Our target is a bacterial transposase, or possibly a single domain of one. The site we are looking at is mostly helical, with a few loop residues, and it offers a mix of hydrophobic and charged side chains.

Here is the target's sequence: MILPSKHLREDRALITIGAEVLQLLREPKTVSRLWSETKRRRDTATPITYDWFVLALDLLFAMGLIAFERGKVQKTRSAT

And here is the nanobody we start from: EVQLVESGGGLVQAGGSLRLSCVASGIISDDHILAWYRQPPGNERDWVATILGDATLYADSVKGRFTVSRDNAKNTLYLQMNSLEPEDTATYYCWDKNRDIWGQGTLVTVSS

Folding the sequences together gives this model.
């Protein structure tokens, strides 16, 4: 069976990773801390690379769901 | 030119349910990022939910109560809203990120 296009599968993965990141943002955190926590929560059957994690953050930022302040990532009012 | 039209808003008692529809005049496909936003009276527009393919993302305030879905055959995005609270009172807008277009909104009023 031919899989969906690469872009479609990537976008679905990014939204899923984005949801996991938002769950971890109960308080502002550095990018490095979020990356470590996100890696730890993923099972070994579906690992992510740092590049995918950064793309997920970019998606959340473009949607207005996170902001950066003083070197930390936090949810915006829209994400709470 | 594609347009989005929301419908299904109205007055509902707290604890009640409503289903909003957003009908597109053109094709919405699995590769479009579609979202619901809401604007409470006198406040900024807040994100509610996003769908891409069958992947979904929700704001903490609505998770477990609201479900976003779509029917590509009807070019329609849905928002099922259950266990409504007065704080859910807002004008609800749909958004197609890929086209960067918004609907005109549908008002939901939740009375206590």
């Amino acid at each position: 069976m031919i899989l969906p296009s690469k872009h479609l599968r990537e976008d679905r993965a990014l939204i899923t990773i984005g949801a996991e990141v938002l769950q971890l943002l109960r308080e502002p955190k550095t990018v490095s801390r979020l990356w470590s926590e996100t890696k730890r929560r993923r099972d070994t059957a579906t690992p992510i690379t740092y590049d995918w994690f950064v793309l997920a953050l970019d998606l959340l930022f473009a949607m207005g769901l996170i902001a950066f302040e003083r070197g930390k990532v936090q949810k915006t009012r829209s994400a709470t | 030119e594609v347009q989005l039209v929301e419908s299904g808003g109205g007055l509902v008692q707290a604890g009640g349910s409503l289903r909003l529809s957003c009908v597109a005049s053109g094709i919405i496909s699995d590769d479009h990022i579609l979202a619901w936003y809401r604007q409470p009276p006198g406040n900024e527009r807040d994100w509610v939910a996003t769908i891409l393919g069958d992947a979904t993302l929700y704001a903490d305030s609505v998770k477990g109560r609201f479900t976003v879905s779509r029917d590509n055959a009807k070019n329609t995005l849905y928002l099922q809203m259950n266990s409504l609270e007065p704080e859910d009172t807002a004008t609800y807008y749909c958004w197609d990120k890929n086209r960067d277009i918004w609907g005109q909104g549908t008002l939901v009023t939740v009375s206590s």

Residues are numbered sequentially along each chain, not by an antibody scheme. Nothing here is measured in the lab: the structures and the effects on binding are all computed. Each candidate is made from the running best and compared with it.

We begin with T56M, in the binder's CDR2 loop, where the threonine only grazes target I15. After this replacement, the binder is predicted to hold on more loosely than the starting design does. The model cannot place it reliably, and so faint an original contact does little to explain why.

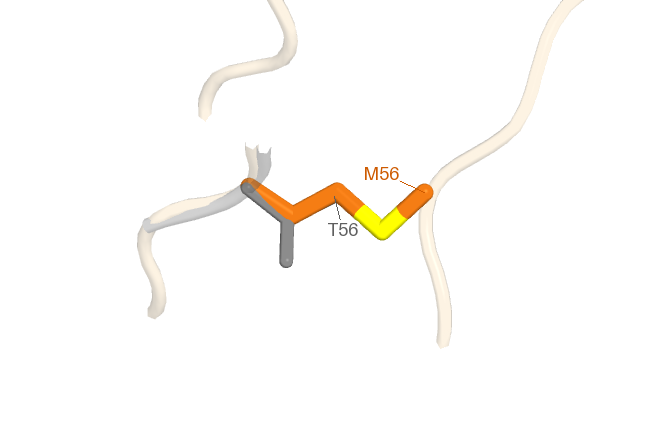
T56M has no target residue near enough to draw; close-ups show the old side chain in gray, the new one in orange and any target residues in blue. Each close-up shows one of several predicted models, with close polar atoms joined by dashes; the text counts only contacts that most of the models share.

Next is D31S, in CDR1, where the aspartate brushes target L8 and D11. From what the model says, this likely diminishes binding. No dependable structure emerges, and the cause stays open.

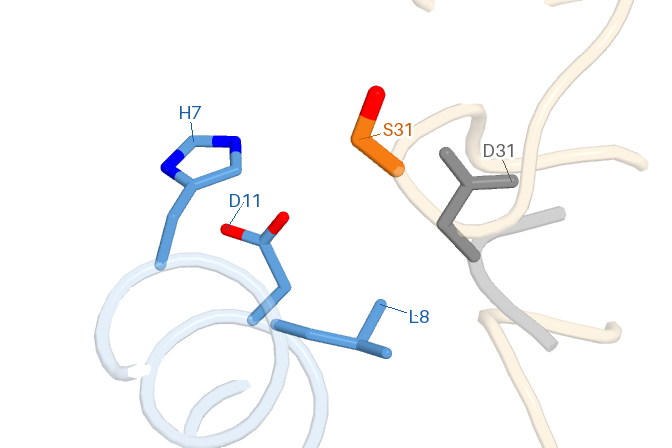
D31S is shown with target H7, L8 and D11.

G53Y replaces a CDR2 glycine that just reaches target R12. Set against the running best, this variant is a weaker predicted binder. Its placement is uncertain; perhaps a bulky ring is hard to accommodate at this point in the loop.

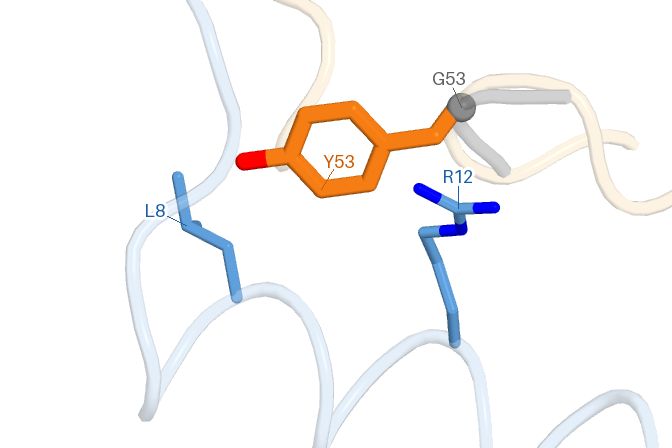
G53Y appears beside target L8 and R12.

Now take L52H+G53D+A59K, all in CDR2. The leucine rests on target D11, R12 and I15, the glycine skims target R12, and the alanine lightly touches target S78 and A79. After these replacements, the binder is predicted to hold on far more tightly, and all three go forward.

H52 hydrogen-bonds to the backbone of target D11 while still resting on I15, D53 forms a salt bridge with target R12, and K59 only brushes target R77 and S78. Elsewhere, binder I33 and Y37 settle against target L59 and M63 respectively, and binder D46 hydrogen-bonds to target S78, while some packing on target L8, L22 and A79 is lost. The new polar pairings plausibly help, but we cannot credit any one replacement.

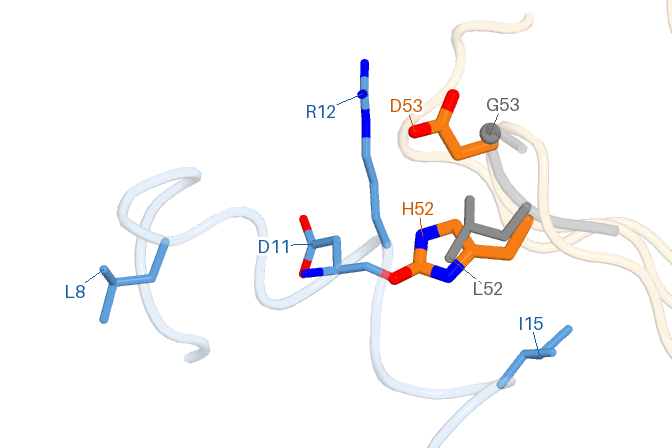
L52H and G53D are drawn with target L8, D11, R12 and I15.

D31G removes a CDR1 side chain that now has no lasting contact with the target. The model suggests this likely diminishes binding. The glycine grazes target D11, and the backbone of binder W47 gains a hydrogen bond to target S78, so the contacts don't explain the loss. Glycine may make the loop too flexible.

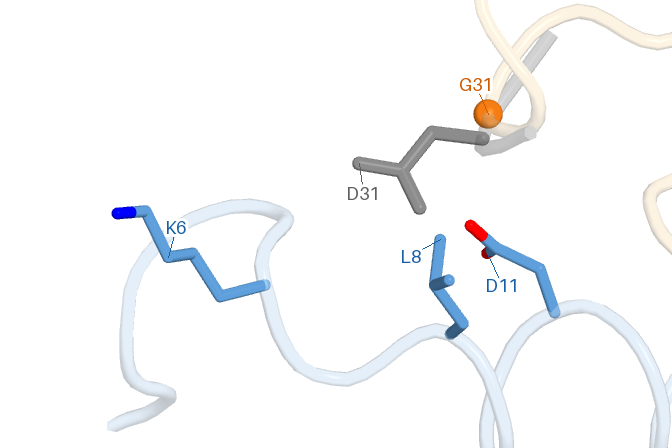
D31G is shown near target K6, L8 and D11.

T50D changes a CDR2 threonine that lies against target I15 and M63. Set against the running best, this variant is predicted to be a far weaker binder. The model finds no convincing way to dock it, probably because burying a charge between hydrophobic side chains is costly.

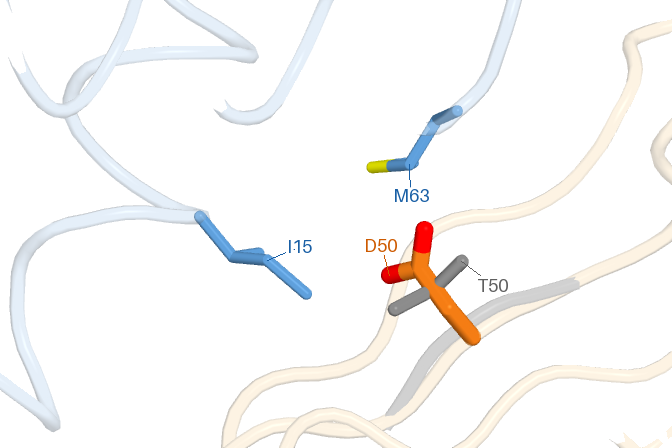
T50D is laid onto the earlier design's pose, with target I15 and M63.

With H52D, we replace the CDR2 histidine that bonds to the backbone of target D11 and leans on target I15. Afterwards, the binder is expected to hold on more tightly, and this becomes the running best. The aspartate keeps the packing and hydrogen-bonds to the backbone of target L14 and I15. A likely reason is that a compact carboxylate is a good acceptor for the backbone NH groups left exposed at the start of a helix.

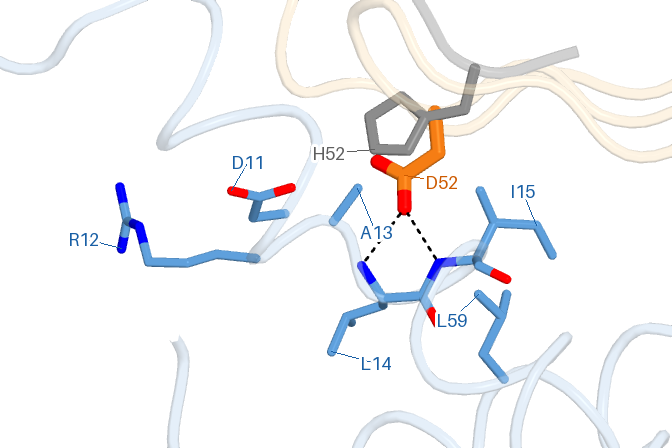
H52D is shown with target D11 through I15, and L59.

D31A comes back to the CDR1 aspartate, which has no steady partner on the target. From what the model says, it likely has no effect on binding, so we keep D31. The alanine finds no partner either, which fits a position outside the interface.

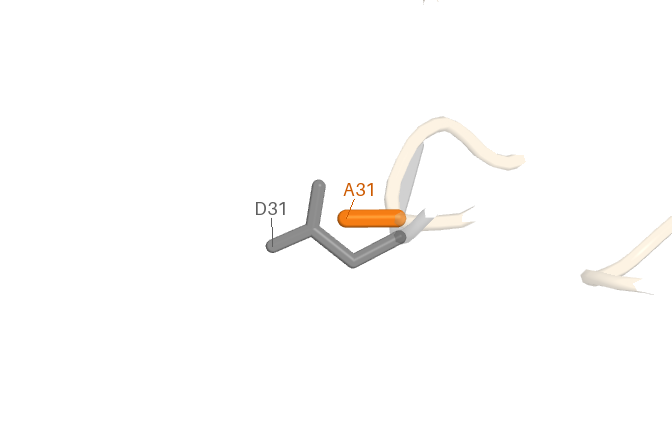
D31A is shown with no target residue close enough to draw.

Consider T50D+D52N+D53S, in CDR2. The threonine sits on target I15 and M63, D52 bonds to the backbone of target L14 and I15, and D53 now pairs with target R9. Against the running best, this variant is a far weaker binder in the prediction, and it has no reliable bound structure. T50D did badly alone and may be enough to account for this, so we cannot judge the other two.

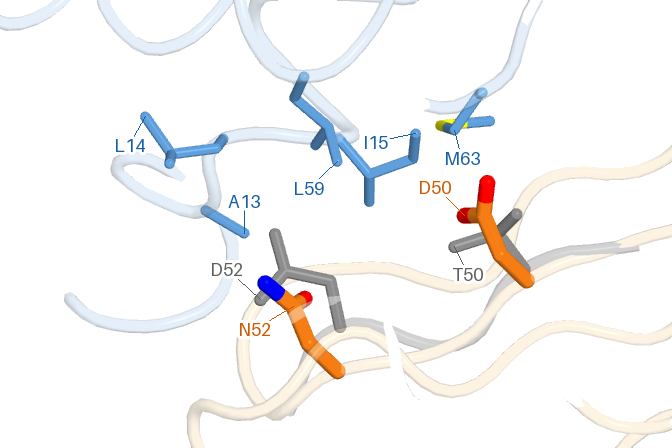
D52N and T50D are overlaid on the earlier pose, with target L14, I15, L59 and M63.

L57F changes a CDR2 leucine that nestles against target I15 and A19. After this replacement, the modelled binder holds on far more loosely. We get no trustworthy placement, but the rigid ring may fit poorly with the rest of the loop as it stands.

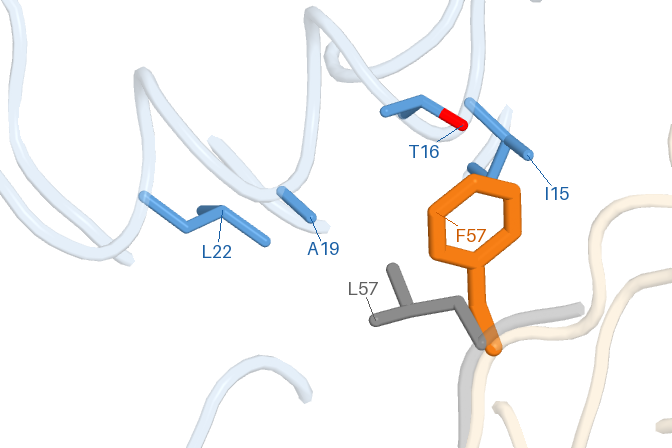
L57F is overlaid on the earlier pose, with target I15, T16, A19 and L22.

Over in CDR1, I33T replaces an isoleucine that presses on target L59. According to the model, this likely diminishes binding a great deal. The complex is no longer well defined, and I would infer that the smaller, more polar threonine is a poor partner for that leucine.

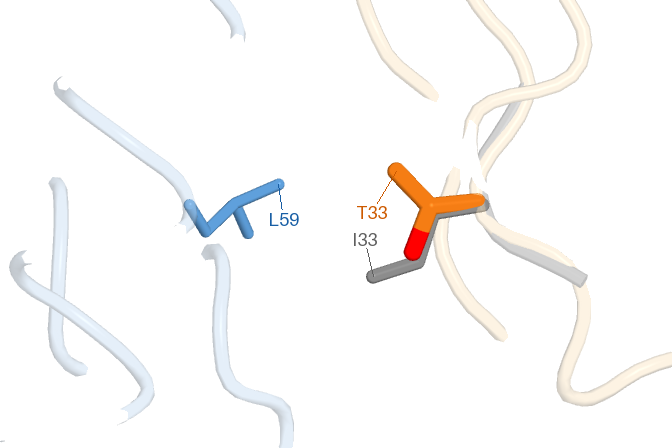
I33T is laid onto the earlier pose, beside target L59.

D52W swaps out the CDR2 aspartate that bonds to the backbone of target L14 and I15. Set against the running best, this variant is expected to be a far weaker binder, and the model cannot settle on a position for it. Tryptophan cannot accept those hydrogen bonds, and it is probably too large for the spot.

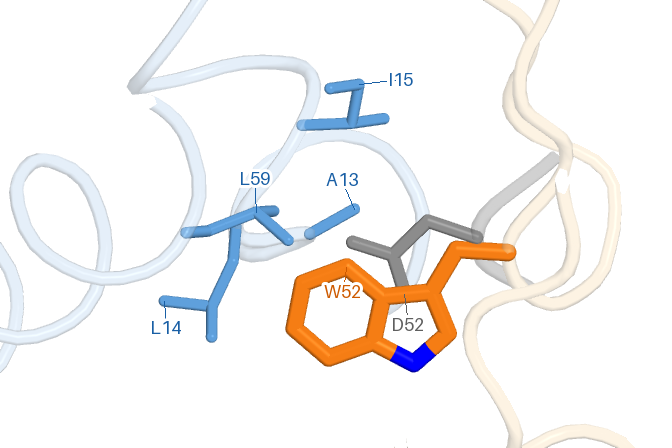
D52W is overlaid on the earlier pose, with target A13, L14, I15 and L59.

K97Y takes us to CDR3, where the lysine lies against target L59. After this replacement, the binder is predicted to hold on more tightly, and we carry it forward. The tyrosine covers both target L59 and A62, and binder I33 now reaches target L14. This nonpolar patch presumably suits a broad, uncharged ring better than a flexible, charged chain.

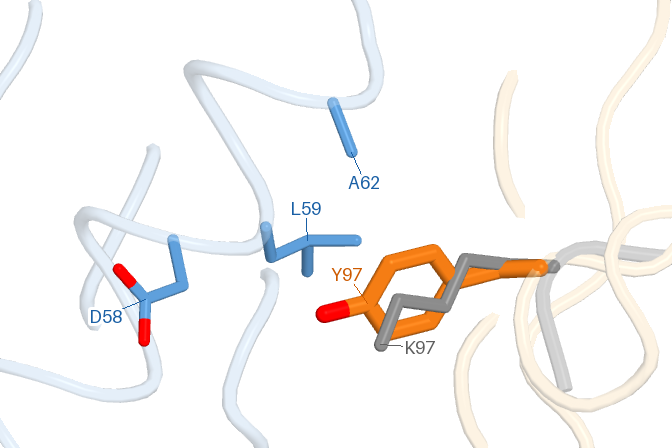
K97Y is shown with target D58, L59 and A62.

D54L changes a CDR2 aspartate that forms a salt bridge with target K6 but also lies against the like-charged target E10. The model indicates that this likely diminishes binding. The leucine rests on target R9, E10 and A13, but binder D52 loses both backbone hydrogen bonds, and binder I33 parts from target L14. Those losses, along with the salt bridge, seem to outweigh any relief from repulsion.

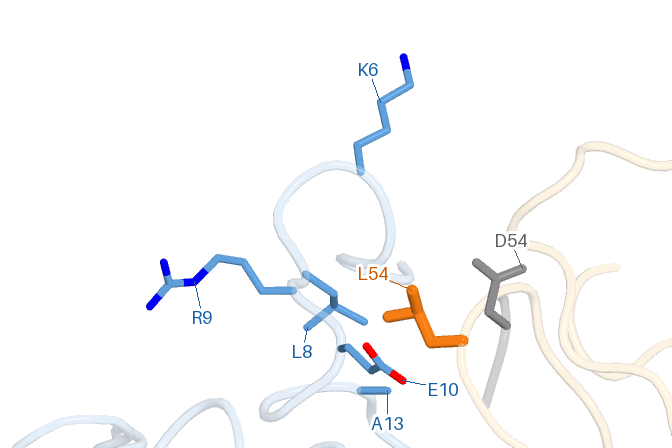
D54L appears with target K6, L8, R9, E10 and A13.

Y97F takes the hydroxyl off the CDR3 tyrosine that covers target L59 and A62. Compared with the running best, this variant is a far weaker predicted binder, with no dependable docking. The hydroxyl appears to matter, but the tyrosine shows no hydrogen bond to the target, so the contacts don't tell us why.

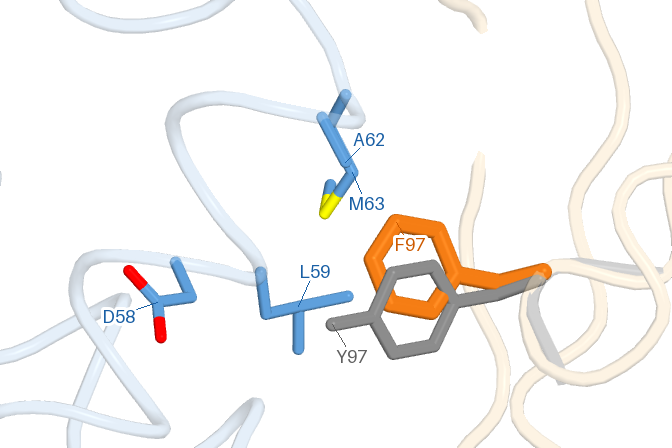
Y97F is laid onto the earlier pose, with target D58, L59, A62 and M63.

D31A comes up again, now alongside Y97, and the CDR1 aspartate still makes no lasting target contact. After this replacement, the binder is predicted to hold on about as tightly as the running best does. The alanine also stays clear of the target, and D31 remains.

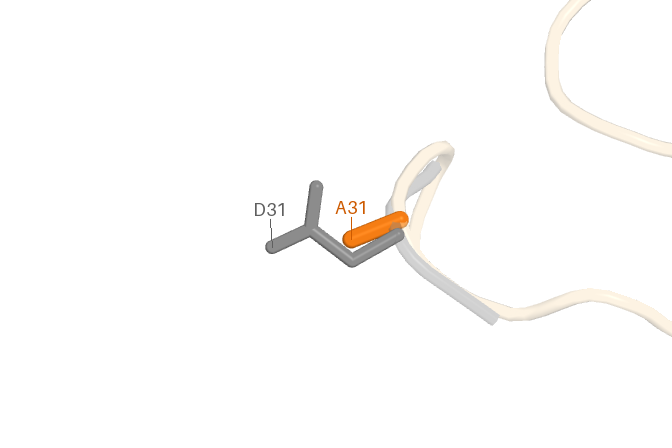
D31A is drawn without target residues, as none is near enough.

Now consider D52Q+D53E+L57F, in CDR2. D52 bonds to the backbone of target L14 and I15, D53 by now only grazes target R9, and L57 rests on target I15 and A19. From what the model says, this combination likely diminishes binding.

Q52 keeps the backbone bonds, E53 has no steady partner, and F57 meets target A19, L22, M63 and L65. Binder I33 and A55 pick up target I15, and binder D54 is no longer close to target E10. So phenylalanine can fit at position 57 in this company, perhaps because the loop shifts. The contacts offer no clear cause for the loss, and we cannot pin it on one replacement.

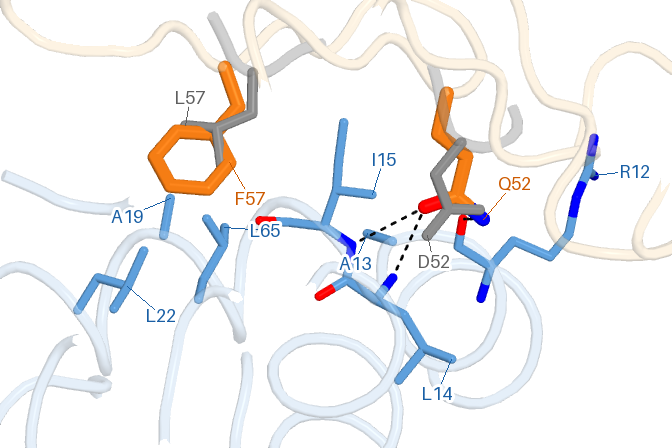
D52Q and L57F are shown with target L14, I15, A19, L22 and L65.

The best design overall is therefore the starting nanobody with L52D+G53D+A59K+K97Y. It is predicted to bind far better than the start, and its interface is modelled with confidence.

Here is its sequence: EVQLVESGGGLVQAGGSLRLSCVASGIISDDHILAWYRQPPGNERDWVATIDDDATLYKDSVKGRFTVSRDNAKNTLYLQMNSLEPEDTATYYCWDYNRDIWGQGTLVTVSS

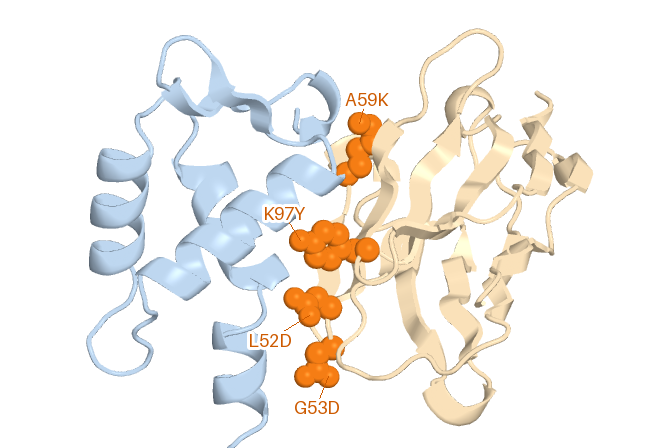
The whole final complex has the target in pale blue, the binder in pale orange, and side chains that differ from the start as orange spheres.

So what does this target want? The predictions favor uncharged side chains over its hydrophobic surface: binder I33 on target L14 and L59, binder T50 on target I15 and M63, binder L57 on target I15 and A19, and binder Y97 on target L59 and A62. The binder's Y37, W47 and W95 also gather around target M63, though no candidate tests them.

Around that core, the predictions favor a small hydrogen-bond acceptor at binder position 52, facing the backbone of target L14 and I15, with aspartate the best of those tried. They also favor keeping binder D54 paired with target K6. Binder D46 and K59 hydrogen-bond to target S78 in the final model, but their individual worth, like that of binder D53, is unknown.

What the predictions disfavor in the binder is an acid at 50, tryptophan at 52, tyrosine at 53, leucine at 54, threonine at 33, methionine at 56, and phenylalanine at 57 or 97. Position 31 tolerates alanine but offers no gain, and serine and glycine there fare worse in earlier designs. Within the core, even a replacement that looks conservative can carry a large predicted cost.